# Side-chain substitutions in a nanobody against sodium/calcium exchanger regulatory protein 1-like 3

The chemical problem at this site is that oily and charged surfaces lie close together. The target, sodium/calcium exchanger regulatory protein 1-like 3 from Pleocyemata, offers helices rich in methionine and leucine, loops carrying arginine and aspartate, and strands that mix aromatic and polar groups. A binder has to cover the hydrocarbon without leaving charges stranded away from water.

Target sequence: MVQFNGTYKMEKNENLEALLEVMEVGMIMRKIALMTKPKVEVKVDDDDTWTIITHGLRRTVTWKFSLGEEKEFTSLDGNKFKASFTLEGDKLIRHNNGGNEAQLDFVREFTDYGIIQHITHRPTGTKCTRTFKRV

Starting nanobody: QVKLQESGGGLVQPGGSLRLSCASSVPNFDTYIFGWYRQAPGKQRELVAGILDEENIHYADSVKGRFTISRDDAKNTVFLQMNSLTTEDTAVYYCNALLVDADDIRQYWGQGTQVTVSS

Predicted starting complex, target first:
């Protein structure tokens, strides 16, 4: 049985450096980026409202939404973008509406262990996964 | 809407020094990793230094011991102190800001500042 509610700590990256390389991120910056270990909290209320809290290095951001709702979100760096989210089985899929200059697709797959975040770079098809452990 | 603006480039003789500055208007400056890249004519752009914080600073081998990257979070500014310059350091130098978090990967580039090392 998969539960969405929980606290999830980033445990490992697979192929993230290759994804950053196709985005023209230099090796030193890629190695520094691999040292960051964000934490994510997920809550789904009785009315199916989602709350996702992302704890970055020095700042925290909170997203609150209903599935299928197009809404404006604020990213960790303070920039704003529009998106909606859908749920396909145990996979939470983000659908950006503009503001995706990096052309990245994000899918969060909920498992008994935690979250497998799937990231795809559209122009090259390069994929990576970031595994978060339920704590 | 310029997010990063470099300054401090110019002409210098071999063995000389320059200090580059990168003024940033990125939101939440402290969430970013910053880097200095350079591009010489006819060559690909290369990273020379990166900084997250005072414990996470890294340099390319070609500049190690000669260049020092630093950041001043109160002034939203990144610096590159370049000492013992050689003609091989001639390039356009670019400031870069990188965010990698659970929800986004974002990158900004400055427009560059020319550094010329010649006799």
């Amino acid at each position: 049985m998969v539960q969405f509610n929980g606290t999830y700590k980033m445990e490992k990256n697979e192929n993230l450096e290759a994804l950053l390389e196709v985005m023209e991120v230099g090796m030193i910056m890629r190695k520094i980026a691999l040292m960051t270990k964000p934490k994510v909290e997920v809550k789904v209320d009785d009315d199916d409202t989602w709350t996702i809290i992302t704890h970055g290095l020095r700042r925290t951001v909170t997203w609150k939404f209903s599935l299928g709702e197009e809404k404006e979100f604020t990213s960790l760096d303070g920039n704003k973008f529009k998106a909606s989210f859908t749920l396909e089985g145990d996979k939470l899929i983000r659908h950006n509406n503009g503001g995706n200059e990096a052309q990245l697709d994000f899918v969060r797959e909920f498992t008994d262990y935690g979250i497998i975040q799937h990231i795809t770079h559209r122009p090259t098809g390069t994929k990576c996964t970031r595994t978060f452990k339920r704590v | 809407q310029v997010k990063l603006q470099e300054s401090g480039g110019g002409l210098v003789q071999p063995g000389g020094s320059l200090r580059l500055s990168c003024a940033s208007s990125v939101p939440n400056f402290d969430t970013y990793i910053f880097g200095w890249y350079r591009q010489a004519p006819g060559k690909q752009r290369e990273l020379v230094a990166g900084i997250l914080d005072e414990e996470n600073i890294h340099y390319a081998d070609s500049v190690k011991g000669r260049f020092t990257i630093s950041r001043d979070d109160a002034k939203n500014t990144v610096f590159l102190q370049m000492n013992s310059l050689t003609t091989e350091d001639t390039a356009v130098y670019y400031c870069n800001a990188l965010l990698v978090d659970a929800d986004d990967i974002r990158q900004y580039w400055g427009q560059g500042t020319q550094v010329t090392v010649s006799s």

Residues are numbered sequentially along each chain, without an antibody numbering scheme. Every structure here is computed, as is every verdict on whether binding rises, falls or holds. Each mutant is compared with the parent sequence, meaning the best design up to that point.

1. The first mutant combines D53F in CDR2 with A102Q in CDR3. D53 grazes target R58, while A102 sits against target P38 and F132 and hydrogen-bonds through its backbone to target R108 and Q117. The variant's affinity probably sinks below that of the parent sequence. F53 gains contact with target L57 and R58. Q102 reaches target V40 but gives up P38 and the bond to R108, and binder D103 loses its hydrogen bond to target T54. Glutamine may crowd the loop, although either substitution could be responsible.

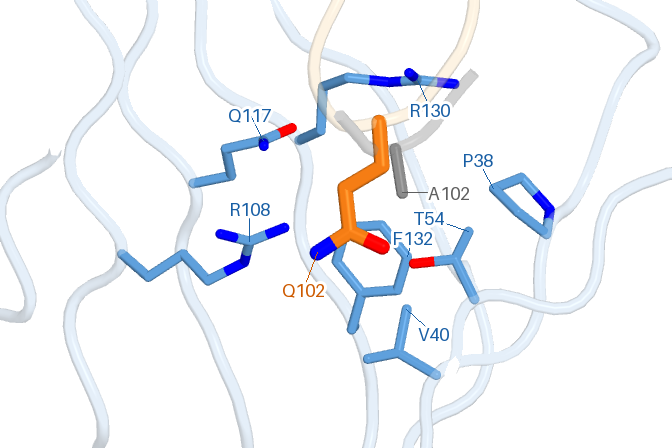
A102Q beside target P38, V40, R108, Q117 and F132, with the old side chain gray, the new one orange and the target's residues blue. Only one of the repeated predictions is pictured each time, with dashes for its possible hydrogen bonds; the text follows the consensus of the predictions, so the two can differ.

2. L52V shortens a CDR2 leucine that rests against target I32 and L57. Predicted binding goes down. Valine makes a backbone hydrogen bond to target R58 but loses both hydrophobic contacts, and binder D104 ends up near the like charge of target D77. Leucine's shape seems to suit this spot better than a side chain branched at the beta carbon.

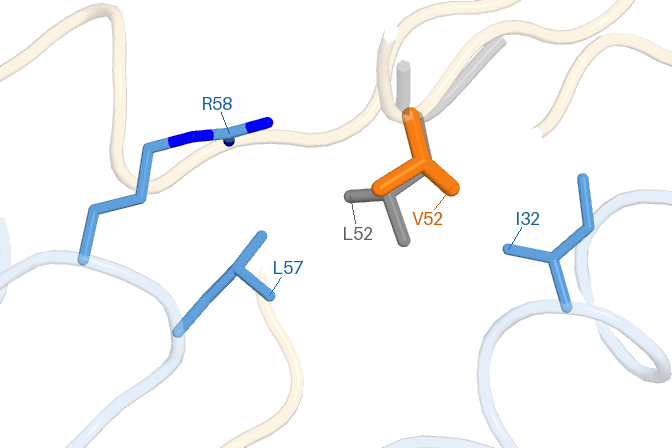
L52V with target I32, L57 and R58.

3. G35T adds a side chain at the end of CDR1, where glycine only brushes target M29. It would seem that this leaves predicted affinity far lower. Threonine does contact M29, but binder L47 loses target G26. The room left by glycine may be what lets the target helix settle against the framework.

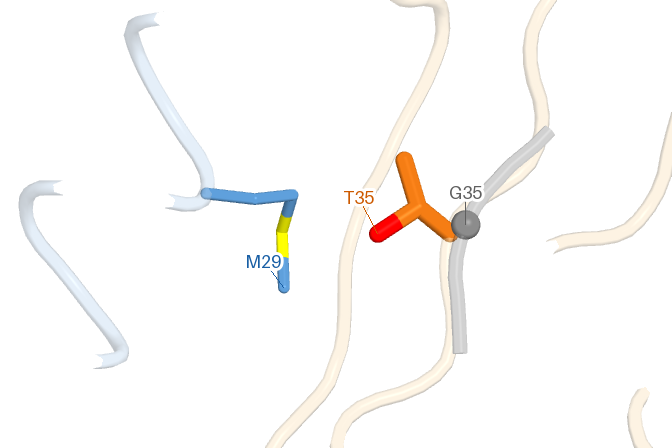
G35T with target M29.

4. Y32F removes the hydroxyl from a CDR1 tyrosine that touches and hydrogen-bonds to target D77, and N56D charges a CDR2 asparagine lying against target M35. The variant is predicted to bind about as well, and the parent sequence stays. F32 keeps the ring contact without the bond, while D56 only skims target I32 and M35. Unless the two effects cancel, neither the hydroxyl nor the amide contributes much.

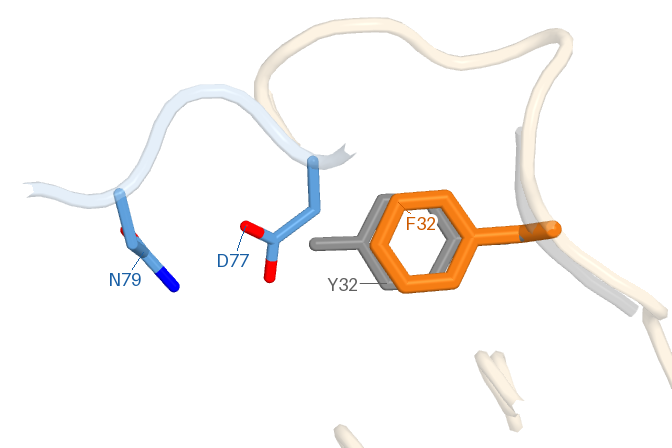
Y32F with target D77 and N79.

5. I105Q puts an amide in place of a CDR3 isoleucine nestled among target L20, M23 and L104. This mutant's affinity probably falls far below that of the parent sequence. Its pose is too uncertain to read contacts from. The likely cost is burying a polar group among side chains that offer it almost no hydrogen bonding.

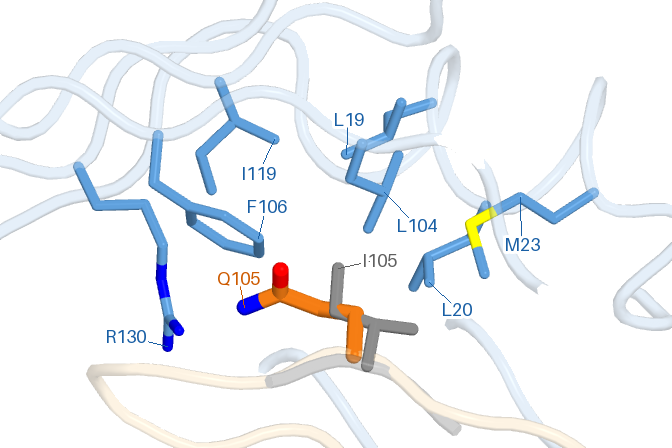
I105Q among target L19, L20, M23, L104 and F106.

6. T31D introduces a carboxylate in CDR1, where threonine leans on target R59. Computed binding goes sharply up, and this mutant becomes the parent sequence. D31 lies against target G56 and L57 and hydrogen-bonds to the L57 backbone. Binder D30 also reaches L57, while binder N28 loses its hold on target D77 and settles against L76. Despite the nearby arginines, D31 forms no salt bridge, so the gain plausibly comes from the backbone bond and a reseated CDR1.

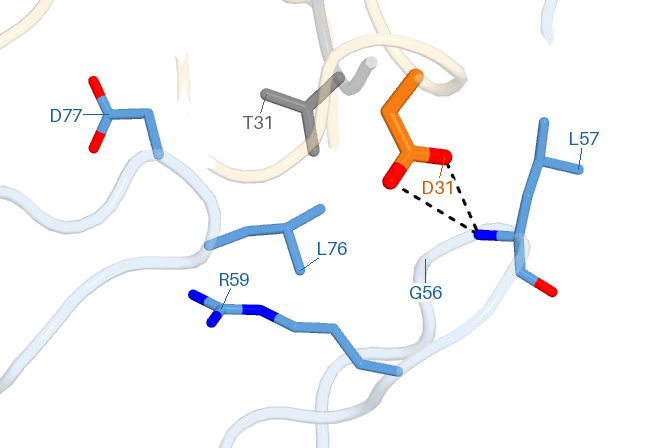
T31D with target G56, L57, R59, L76 and D77.

7. Two CDR3 substitutions come together, L98W and Y108R. The leucine contacts target V25 and M29, and the tyrosine hydrogen-bonds to target D77 and N79. The pair appears to leave modelled affinity much lower. No reliable pose emerges, so any explanation is tentative. Tryptophan may be too large to fit against the helix, or arginine may fail to reproduce the tyrosine's bonding geometry.

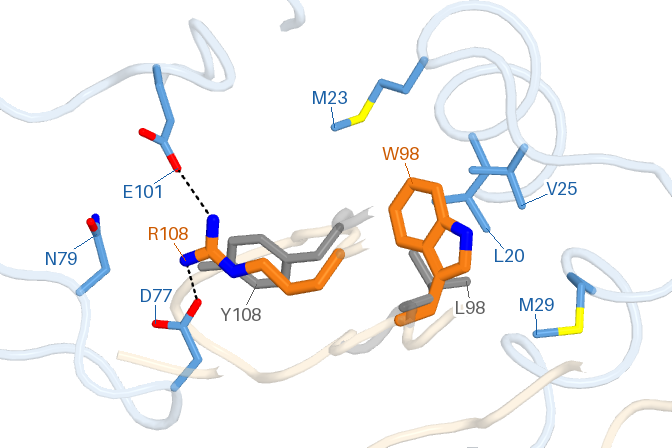
L98W and Y108R with target V25, M29, D77 and N79.

8. D30E lengthens a CDR1 acid that touches target L57 and forms a salt bridge with target R58. It comes with D104V in CDR3, where aspartate makes only glancing contact with target L104 and F106. The variant is expected to bind better, and both substitutions join the parent sequence. E30 keeps the aspartate's contacts, V104 meets target S75, and binder R106 gains contact with target N79. Removing a poorly paired charge at 104 is an appealing explanation, but the longer acid may also contribute.

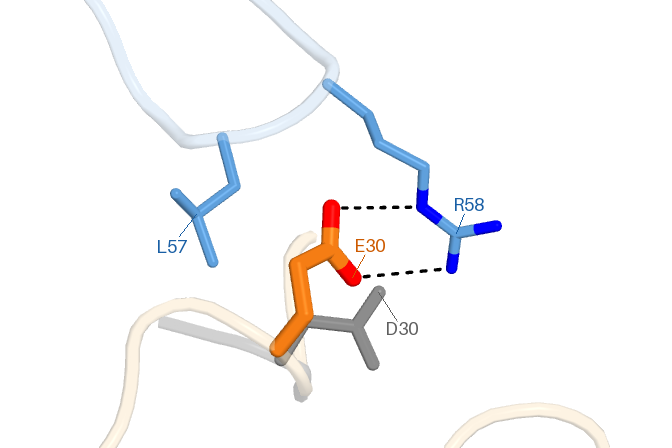
D30E with target L57 and R58.

9. D103Y and Q107Y place two rings in CDR3. D103 hydrogen-bonds to target T54, touches W63 and forms a salt bridge with R108; Q107 bonds to the backbone of target M23 and touches V25. Affinity probably drops far below that of the parent sequence. Y103 contacts target I52, W63 and R108, but the salt bridge and the T54 bond are gone. Y107 shifts its hydrogen bond to the backbone of target E24. Leaving the target's arginine without its counter-charge is a likely penalty, though it is not tested alone.

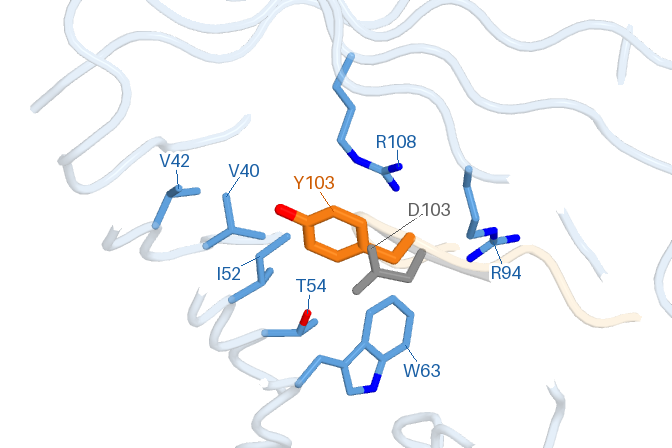
D103Y with target I52, T54, W63, R94 and R108.

10. Y32F is now made by itself, in a parent sequence whose tyrosine only grazes target D77. Predicted binding is flat, and the substitution is not kept. Phenylalanine rests against D77, while elsewhere binder E30 loses its salt bridge to target R58 and binder R106 gains a hydrogen bond to target S75. As in mutant 4, the hydroxyl looks dispensable.

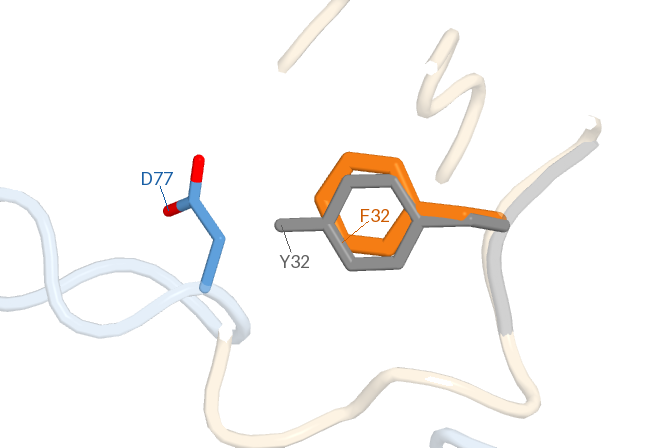
Y32F with target D77.

11. L52I moves the branch point of the CDR2 leucine, which now touches target I32. It would seem that this leaves computed affinity far lower. Isoleucine still contacts I32, but binder L47 loses target G26, and binder E30 trades its salt bridge with target R58 for one with R59. These shifts hardly explain so large a drop. Taken with L52V, the result suggests that beta branching is poorly accommodated here.

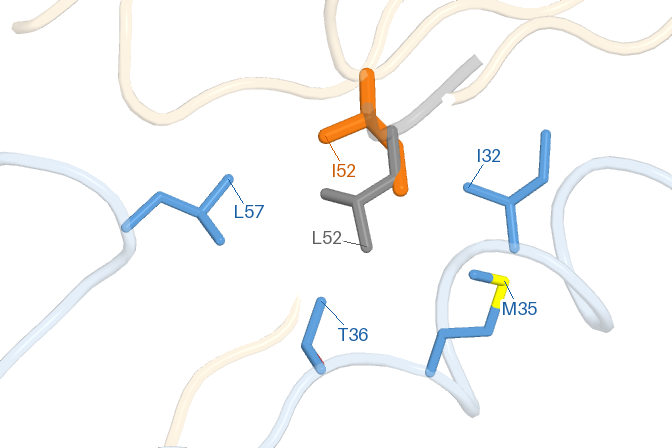
L52I with target I32, M35, T36 and L57.

12. The next mutant pairs D101L with Q107W in CDR3. D101 touches target L76 and bonds through its backbone to target R130, while Q107 contacts target V25 and the backbone of M23. The variant is predicted to bind much worse. L101 preserves the aspartate's contacts, and W107 lies against target E24 and V25 without the M23 hydrogen bond. That bond also disappears in mutant 9, which casts suspicion on large rings at 107, but lost charge at 101 could matter too.

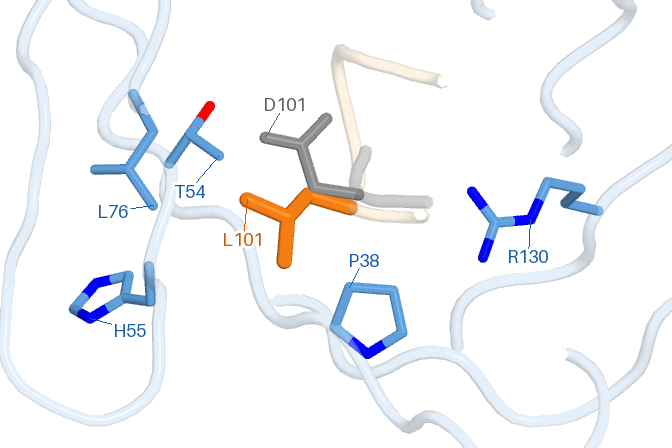
D101L with target P38, T54, L76 and R130.

13. G35N accompanies L99F. The CDR1 glycine is in marginal contact with target M29, and the CDR3 leucine lies against target L76 and D77. Affinity probably sinks far beneath that of the parent sequence. N35 meets M29 and F99 keeps the leucine's partners, but binder E30 loses target L57 and R58, salt bridge included. Given G35T, crowding at 35 could be enough to account for this; the effect of phenylalanine remains unknown.

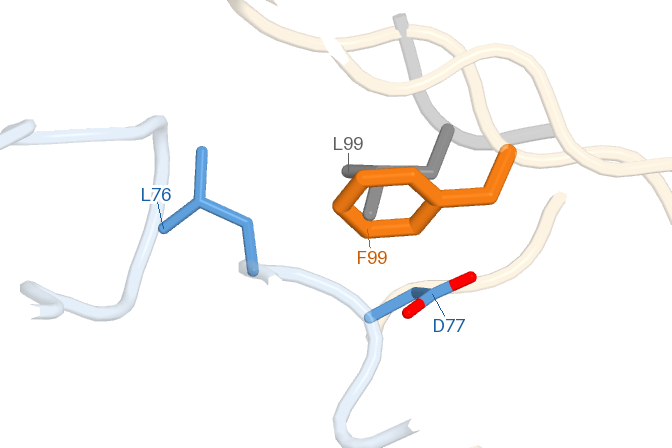
L99F with target L76 and D77.

14. G35S places a small side chain where glycine skims target M29, and D101N neutralizes the aspartate beside target L76 and R130. Modelled binding goes down. N101 keeps the same contacts and S35 touches M29, but binder Y37 and L47 both lose target G26, including the tyrosine's hydrogen bond to its backbone. Even serine may hold the target away from the framework, although the missing charge at 101 is again a possible contributor.

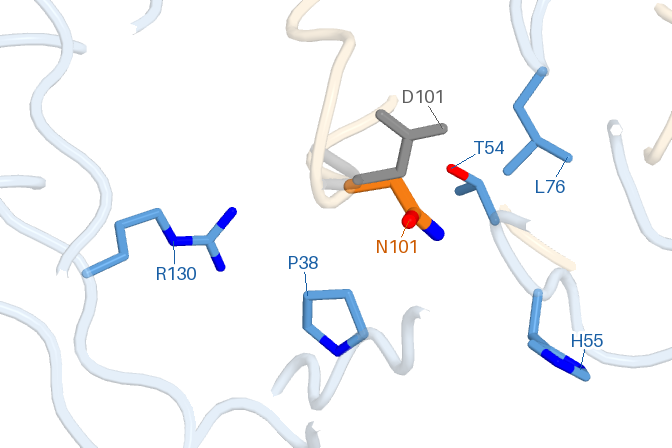
D101N with target P38, T54, L76 and R130.

15. L52D and N56I change the CDR2 residues that touch target I32 and M35, respectively. Together they seem to leave predicted affinity much lower. D52 stays against I32, while I56 finds no consistent partner. A carboxylate pressed against hydrocarbon pays for lost water and gets little back, so position 52, already sensitive to gentler changes, is the likelier cause.

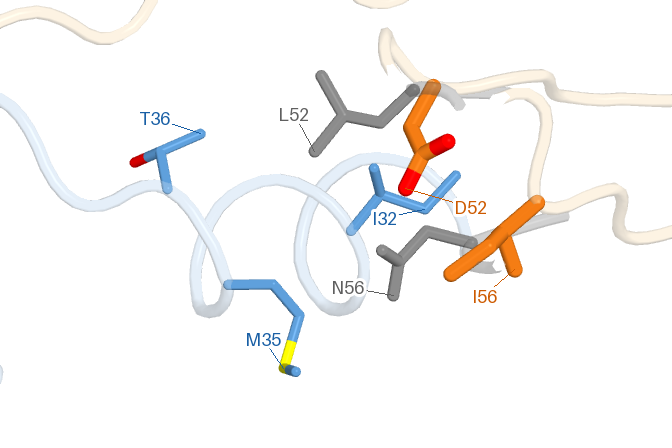
L52D and N56I with target I32, M35 and T36.

16. I51P replaces a CDR2 isoleucine that has only slight contact with target I32. The variant is expected to bind far worse. Proline touches target M29 and I32, but binder I33 loses target A33 and binder E30 loses its salt bridge to target R58. Proline lacks an amide hydrogen and restricts the backbone, so it may distort the strand that supports CDR2.

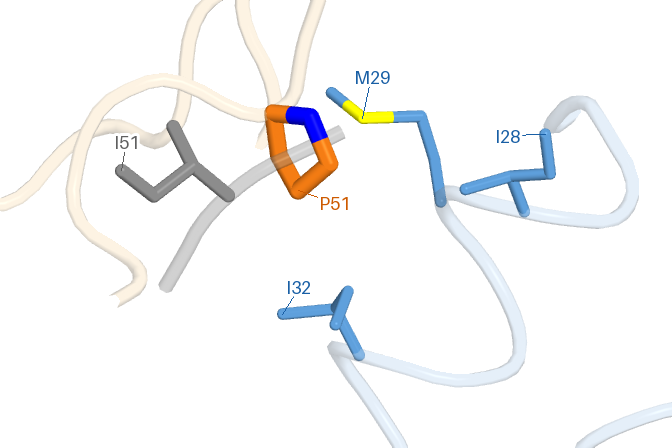
I51P with target I28, M29 and I32.

17. N56L and H58G both alter CDR2, where the asparagine touches target M35 and the histidine lies against target I28 and I32. The variant's affinity probably rises above that of the parent sequence, and both substitutions are kept. L56 spans target I32 and M35, while G58 only brushes I28. Leucine plausibly covers this oily helix face better than the polar residues did, perhaps helped by removal of the histidine. Isoleucine at 56 found no such contact in mutant 15, so shape or context probably matters as well as hydrophobicity.

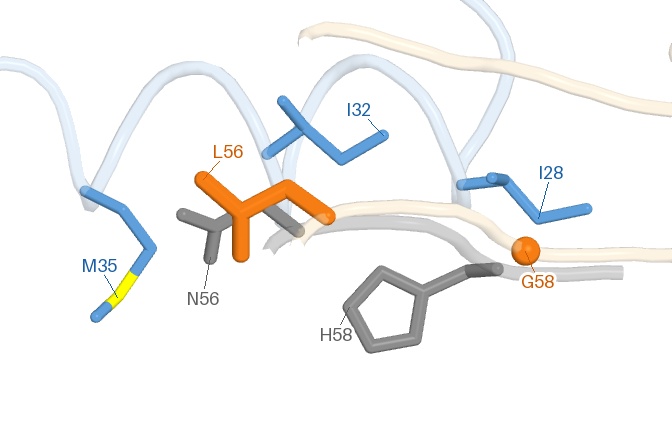
N56L and H58G with target I28, I32 and M35.

The best design overall is mutant 17, carrying D30E, T31D, N56L, H58G and D104V. It is predicted to bind far better than the starting nanobody, and its interface is modelled with confidence.

Final sequence: QVKLQESGGGLVQPGGSLRLSCASSVPNFEDYIFGWYRQAPGKQRELVAGILDEELIGYADSVKGRFTISRDDAKNTVFLQMNSLTTEDTAVYYCNALLVDADVIRQYWGQGTQVTVSS

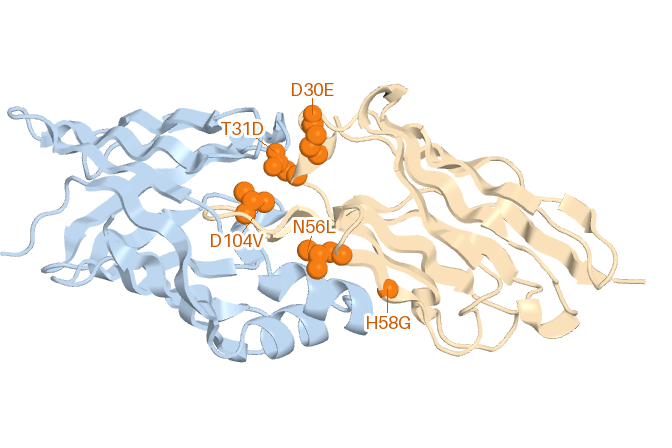
The whole final complex, with the target pale blue, the binder pale orange and the side chains that differ from the start as orange spheres.

Against the target's helices, the predictions favor aliphatic side chains of the proper shape: binder I105 at target M23 and L104, and binder L52 specifically leucine at target I32. Binder L98 and L56 extend this cover to target V25, M29 and M35, though neither is tested alone. Binder position 35 is best left as glycine, apparently so that framework Y37 and L47 can approach target G26.

Acids are favored where they have a partner. The clearest case is binder D31, bonded to the backbone of target L57. The favored design also pairs binder E30 with target R58 and binder D103 with target R108, and retains binder D101, A102, Q107 and Y108 with their hydrogen bonds. It carries valine at binder position 104, and position 32 accepts tyrosine or phenylalanine.

The predictions argue against a polar group at binder position 105, beta branching or charge at 52, proline at 51 and added bulk at 35. Less certainly, because those substitutions come in pairs, they also disfavor large rings at binder positions 98, 103 and 107.